Researcher: The target is deoxyuridine 5'-triphosphate nucleotidohydrolase from Rhizobium etli.

Target sequence: MTIHHDTPPTLNLIRLANGEGLDLPAYESKGAAGMDLRAAVDGDAPLTLAPGERALLPTGFIFEIPEGFEGQVRPRSGLAFKHGITCLNSPGTVDSDYRGEVKVLLANLGEEAFVIERGMRIAQMVIAPVTQARVTEIAAASETARGAGGFGSTGV

Starting minibinder: GRPWTPRALLLIQAMVNILQEFGVRARAEQKPSGEVVITLHAADVDDEVRELLRRGLAFHRRRGYTAIRAEFEN

Computed backbone of the complex, before any changes:
Amino acid sequence: MTIHHDTPPTLNLIRLANGEGLDLPAYESKGAAGMDLRAAVDGDAPLTLAPGERALLPTGFIFEIPEGFEGQVRPRSGLAFKHGITCLNSPGTVDSDYRGEVKVLLANLGEEAFVIERGMRIAQMVIAPVTQARVTEIAAASETARGAGGFGSTGV
Amino acid sequence: GRPWTPRALLLIQAMVNILQEFGVRARAEQKPSGEVVITLHAADVDDEVRELLRRGLAFHRRRGYTAIRAEFEN
Repeated sequence: MTIHHDTPPTLNLIRLANGEGLDLPAYESKGAAGMDLRAAVDGDAPLTLAPGERALLPTGFIFEIPEGFEGQVRPRSGLAFKHGITCLNSPGTVDSDYRGEVKVLLANLGEEAFVIERGMRIAQMVIAPVTQARVTEIAAASETARGAGGFGSTGV
Repeated sequence: GRPWTPRALLLIQAMVNILQEFGVRARAEQKPSGEVVITLHAADVDDEVRELLRRGLAFHRRRGYTAIRAEFEN
């Protein structure tokens, strides 16, 4: 009998050419919820993100996320609270069948320019289990004590 | 105080979203007066959350957005 309790999924990473020389994403401590994603911009071409600008940044890796899981690209709190830089990432959810380079959409919501250099930690990746729901349509909802009460409706 | 721009309000919402990722029940609201109020459940606030909040409020106040405050609820 094979029992698989508390075994973390295996995350396979494929290094792309623009990721050569970058450290492999890793958890920085055993309690970390996510692993840092680094900017795979050219070392001699840092990107300046002016106030109000956005940029789609390569990370240099493809993430082969196992079935039953998703990758979540999240902002780093330090960038947001200290520099006004946040993550508008268009694949904020990375599906398990995605085989493209993971990219990070950063936006400068601050009032000062921010320079992104090669290898800078720009976001984090969290691997989380995902449930795909079975969707059905019905004519009317079942009755509950709450009903539609969130919008001031009256019960029965 | 400086009137809120759409970009500054988006950043407030982004900061609230990050607090929610820390498990903090939090929301932001702009009052009819124009003041922005960030409301947090007191039970969810530890020292790390307090420091993030302090940094976020300071970030906006330094840029002239002074009509902003935090409040705590049970």

Modeller: All structures and outcomes here are computed, and none is confirmed by experiment.

Researcher: What does L52M+Y65H do to the binder?

Modeller: Predicted binding stays about the same, so the start remains the running best. Leu52 in helix 2 rests against the target's Ser77 and Phe81, and the loop residue Tyr65 hydrogen-bonds to the target's Glu111. The edited binder's placement is too uncertain to say what replaces these contacts.

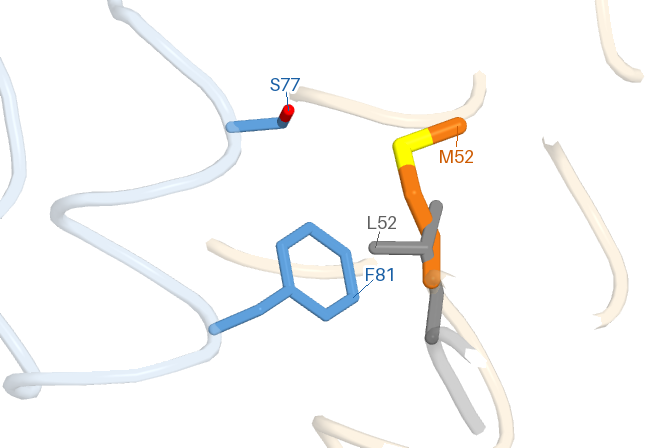
L52M beside target Ser77 and Phe81, with the old side chain gray, the new one orange and target residues blue. Here and below, any dashes link polar atoms that lie close in one sampled model; some don't hold up in repeat predictions, and the text doesn't count them.

Researcher: And R63H?

Modeller: It is predicted to boost binding and is kept. Arg63 in helix 2 touches the target's Glu111 and forms a salt bridge with its Glu112. Histidine retains only the Glu111 contact, so the contacts alone don't explain the gain.

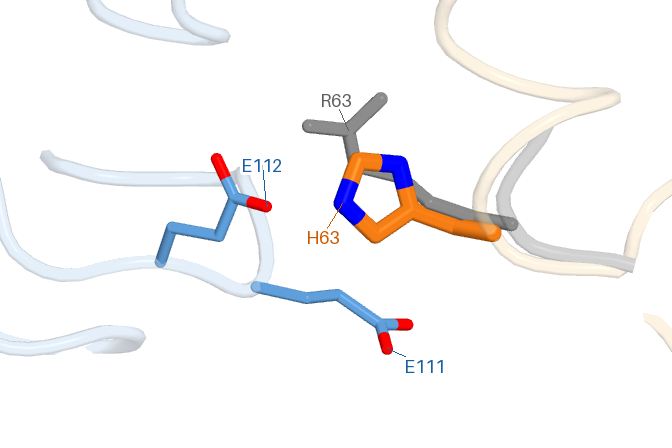
R63H with target Glu111 and Glu112.

Researcher: What about Q13H?

Modeller: Modelled binding hardly moves, and Gln13 stays. In helix 1 it only grazes the target's Thr154, whereas histidine hydrogen-bonds to the backbone of the target's Gly155 and leans on its Val156. Extra contact with this tail apparently adds little.

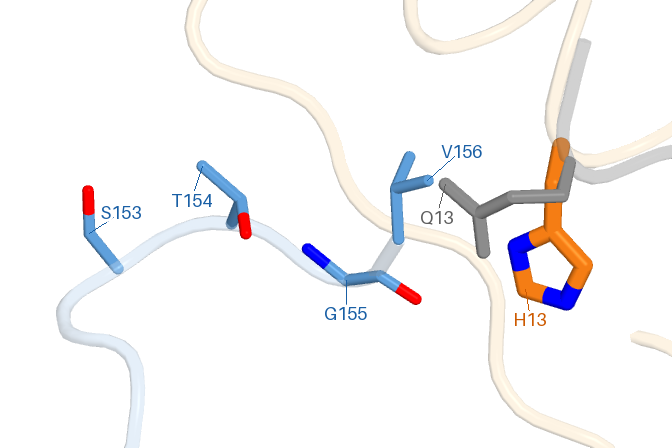
Q13H near target Ser153 through Val156.

Researcher: How does A14T fare?

Modeller: It leaves predicted binding level and is dropped. Either side chain at this helix 1 position meets the target's Thr86, suggesting room for threonine but no reward for it.

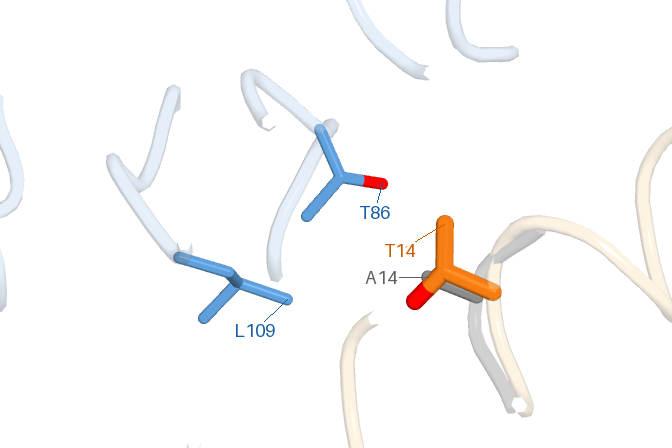
A14T with target Thr86 and Leu109.

Researcher: What comes of H63Y+Y65R?

Modeller: This step is predicted to diminish binding sharply, so it is discarded. The binder's His63 and Tyr65 both engage the target's Glu111, and the edited binder cannot be placed reliably. Disturbing that patch may be costly, but neither edit can be blamed alone.

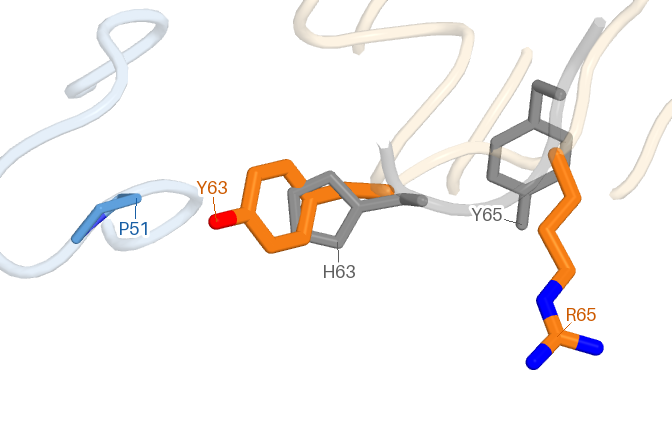
H63Y+Y65R near target Pro51, with the old binder laid onto the new pose.

Researcher: And F59L+R62K?

Modeller: The pair is predicted to boost binding and joins the running best. In helix 2, Leu59 keeps phenylalanine's contacts with the target's Lys82 and His83 but gives up its Gly84 and Gly110. Where Arg62 only brushes the target's Lys82, Lys62 forms a salt bridge with its Glu112, to which the binder's His63 now hydrogen-bonds. Less bulk may let the helix settle toward that acid.

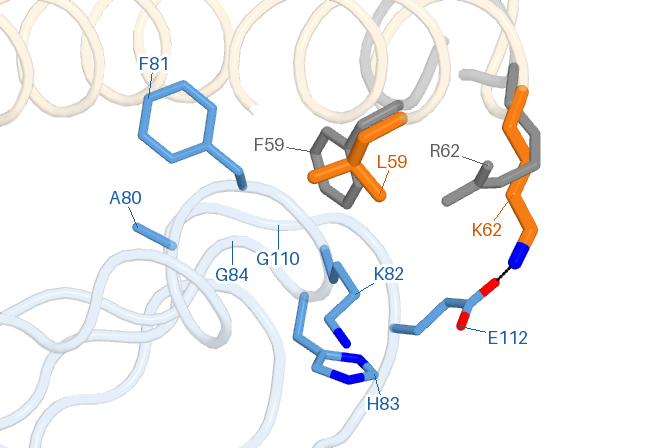
F59L+R62K with target Lys82, His83, Gly84, Gly110 and Glu112.

Researcher: What happens with G56M+H63N?

Modeller: Together they are predicted to diminish binding, and neither is kept. Met56 in helix 2 presses on the target's Phe81, which glycine scarcely reaches. Asn63 still touches the target's Glu111 but loses the hydrogen bond to its Glu112, and the binder's Leu52 and Leu59 lose some packing. Either crowding or the missing bond could be responsible.

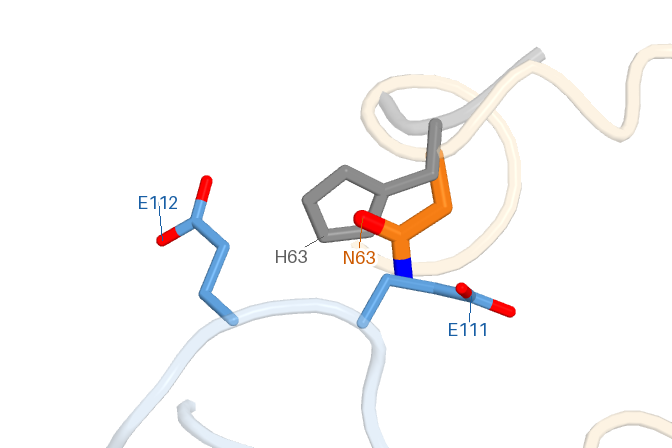
H63N beside target Glu111 and Glu112.

Researcher: How about E21Q+R55L?

Modeller: A boost in binding is predicted, so both carry forward. Gln21 in helix 1 hydrogen-bonds to the target's Ser90, as glutamate does. Leu55 in helix 2 keeps arginine's contact with the target's Phe81 and adds its Lys82. Leucine plausibly suits that ring and lysine's hydrocarbon stem, though this step doesn't separate the edits.

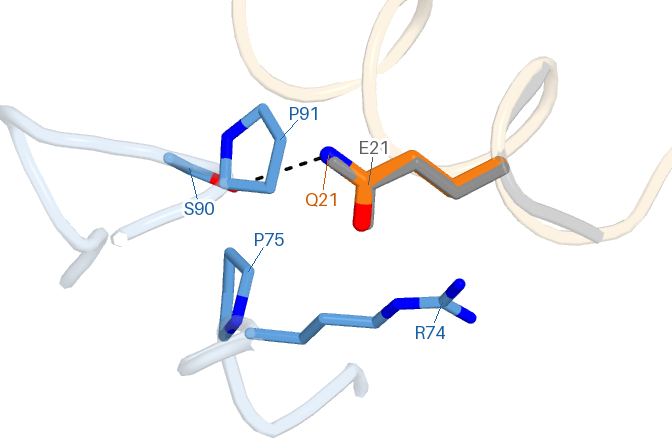
E21Q with target Arg74, Pro75, Ser90 and Pro91.

Researcher: And M15R?

Modeller: That is predicted to diminish binding, so Met15 stays in helix 1. Both side chains lie against the target's Phe81, and arginine adds a hydrogen bond to its backbone. However, the binder's Leu11, Ala14 and Ile18 lose the target's Gly84, Thr86 and Pro75, respectively. A long, charged residue here seems to unsettle the helix's packing.

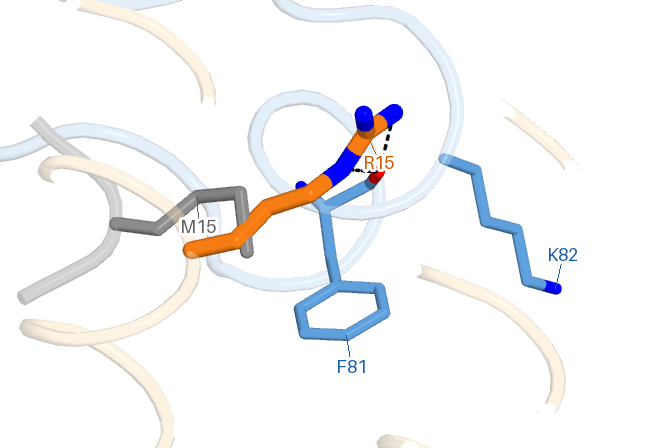
M15R next to target Phe81 and Lys82.

Researcher: What does R7L do?

Modeller: It is predicted to diminish binding greatly and is rejected. Arg7 in helix 1 lies across the target's Pro51, Gly52 and Leu109, hydrogen-bonds to its Gly110 backbone and pairs with its Glu111. Leucine keeps only the Leu109 contact, probably because it lacks arginine's reach, charge and hydrogen-bond donors.

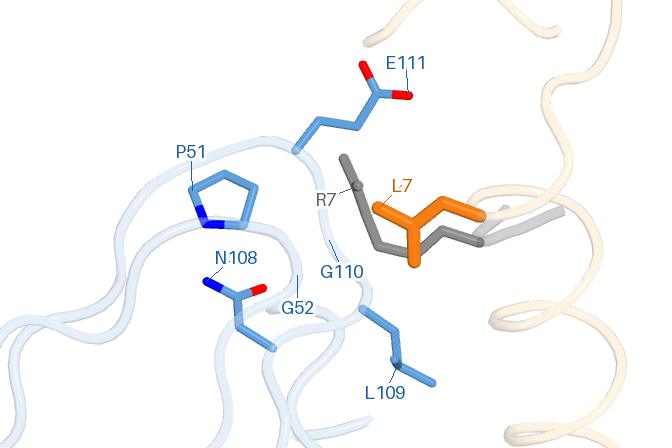
R7L among target Pro51, Gly52, Leu109, Gly110 and Glu111.

Researcher: And F22A?

Modeller: This edit is predicted to boost binding and enters the running best. Phe22 in helix 1 touches the target's Ser77, while alanine makes no lasting contact. Instead, the binder's Ile18 reaches that serine, and its Gln21 meets the target's Arg74. Removing the ring may let these neighbours sit closer.

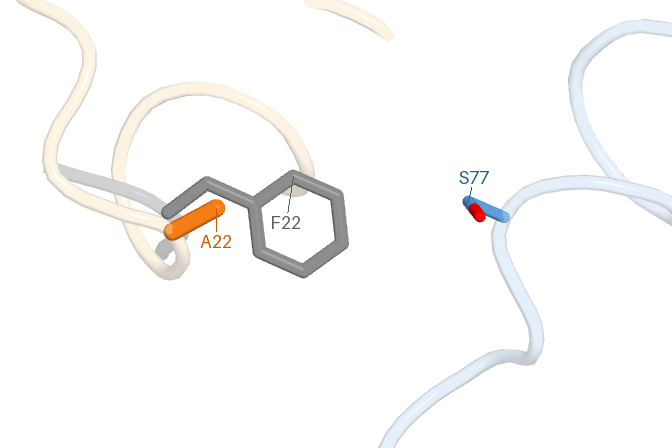
F22A beside target Ser77.

Researcher: What about Q20R+A58N?

Modeller: No real change in binding is predicted, and both are dropped. Arg20 in helix 1 reaches the target's Thr154, which glutamine doesn't, while position 58 in helix 2 stays off the target either way. New tail contacts come with lost packing at the binder's Gln21 and Leu55, perhaps cancelling out.

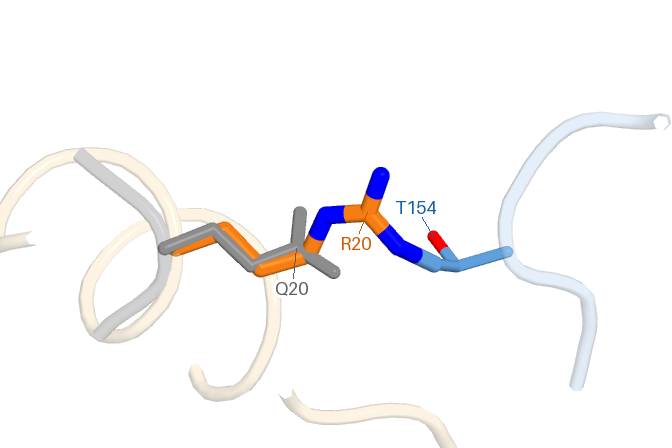
Q20R with target Thr154.

Researcher: How does I38V fare?

Modeller: Predicted binding is much the same, so Ile38 remains. Neither side chain at this position in the binder's strand 2 has a persistent contact with the target.

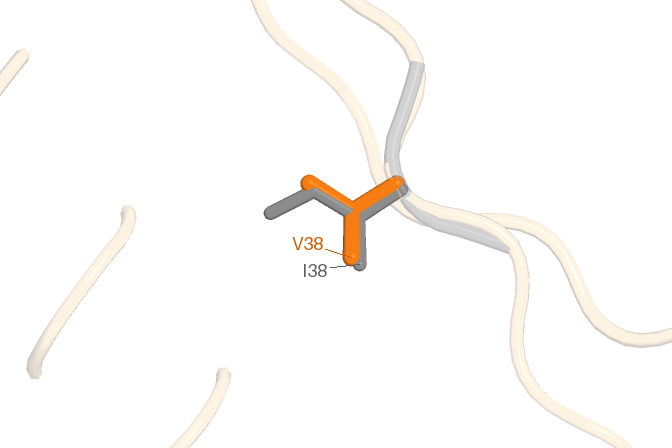
I38V, with no target residue close enough to draw.

Researcher: And L19V+Q21E?

Modeller: Computed binding holds steady, and the running best stands. In helix 1, Val19 only skims the target's Phe81 and Glu21 only skims its Arg74, where Leu19 and Gln21 make fuller contact. New hydrogen bonds to the target's tail might compensate.

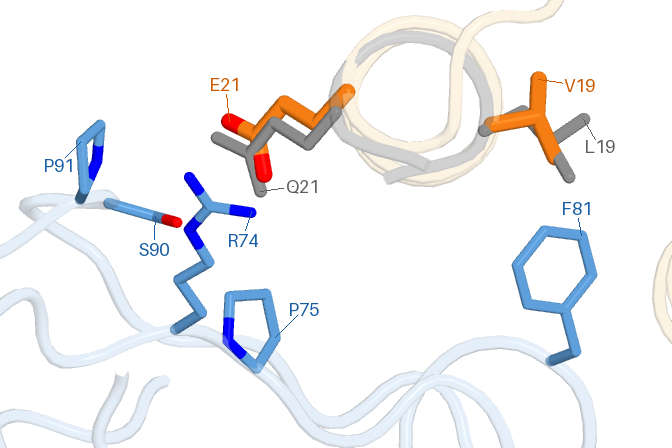
L19V+Q21E with target Arg74, Pro75, Phe81, Ser90 and Pro91.

Researcher: What comes of K62R?

Modeller: It is about neutral for predicted binding, so Lys62 stays. Arginine loses the salt bridge to the target's Glu112, while helix 1 gains tail contacts. That hints that F59L matters more than R62K in their shared step, although the surrounding sequence now differs.

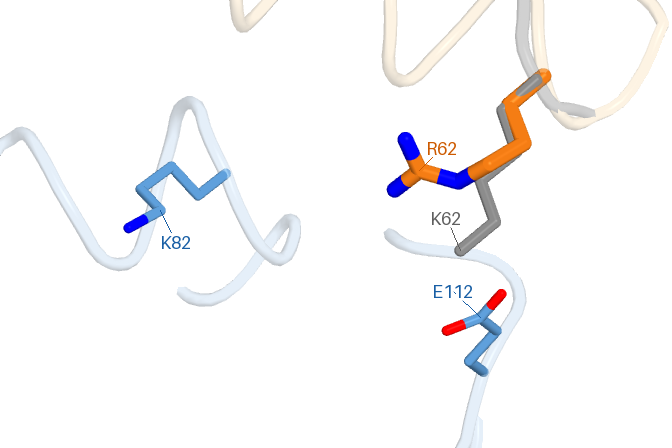
K62R near target Lys82 and Glu112.

Researcher: And R7V+L10G?

Modeller: The pair is predicted to diminish binding severely and is not kept. It removes Arg7's network and Leu10's faint contact with the target's Leu109, and no dependable placement emerges. Losing arginine is a likely cause, given R7L, but glycine may also destabilize helix 1.

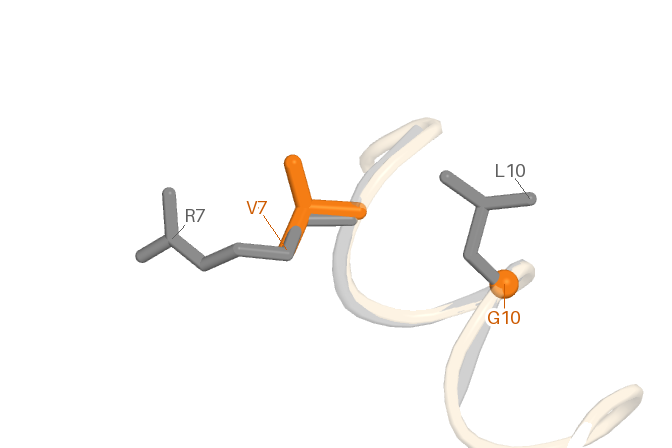
R7V+L10G, with the old binder laid onto the new pose and no target residue close enough to draw.

Researcher: Which design is best overall?

Modeller: The one carrying E21Q+F22A+R55L+F59L+R62K+R63H. Together these edits are predicted to boost binding greatly over the start, with a confidently modelled interface.

Final sequence: GRPWTPRALLLIQAMVNILQQAGVRARAEQKPSGEVVITLHAADVDDEVRELLRLGLALHRKHGYTAIRAEFEN

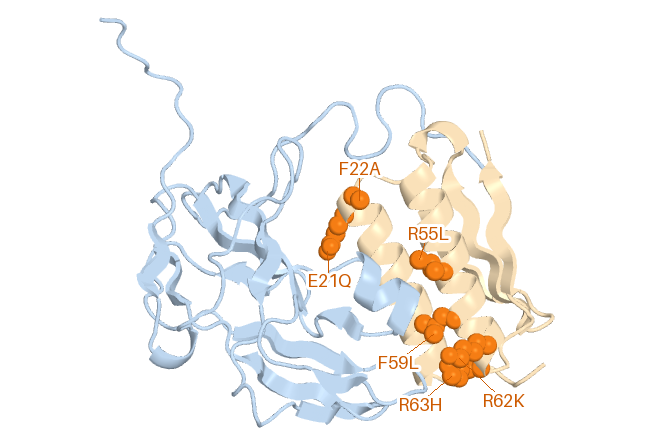
The final complex, with the target pale blue, the binder pale orange and the changed side chains as orange spheres.

Researcher: So what does this target want from a binder?

Modeller: The predictions favor a hydrophobic centre with a polar edge. The binder's Met15, Ile18, Leu19, Leu52 and Leu55 surround the target's Phe81, with the binder's Leu11, Ala14 and Leu59 extending that nonpolar face. At the edge, the target's Glu111 and Glu112 suit positive or hydrogen-bonding partners: most clearly the binder's Arg7, alongside Arg2, His63, Tyr65 and the more replaceable Lys62.

On the binder, they also favor a small residue at 22. They disfavor a shorter, nonpolar residue at 7, arginine at 15 and, on the evidence of paired edits only, tyrosine or asparagine at 63. Added contacts with the target's tail bring no predicted gain.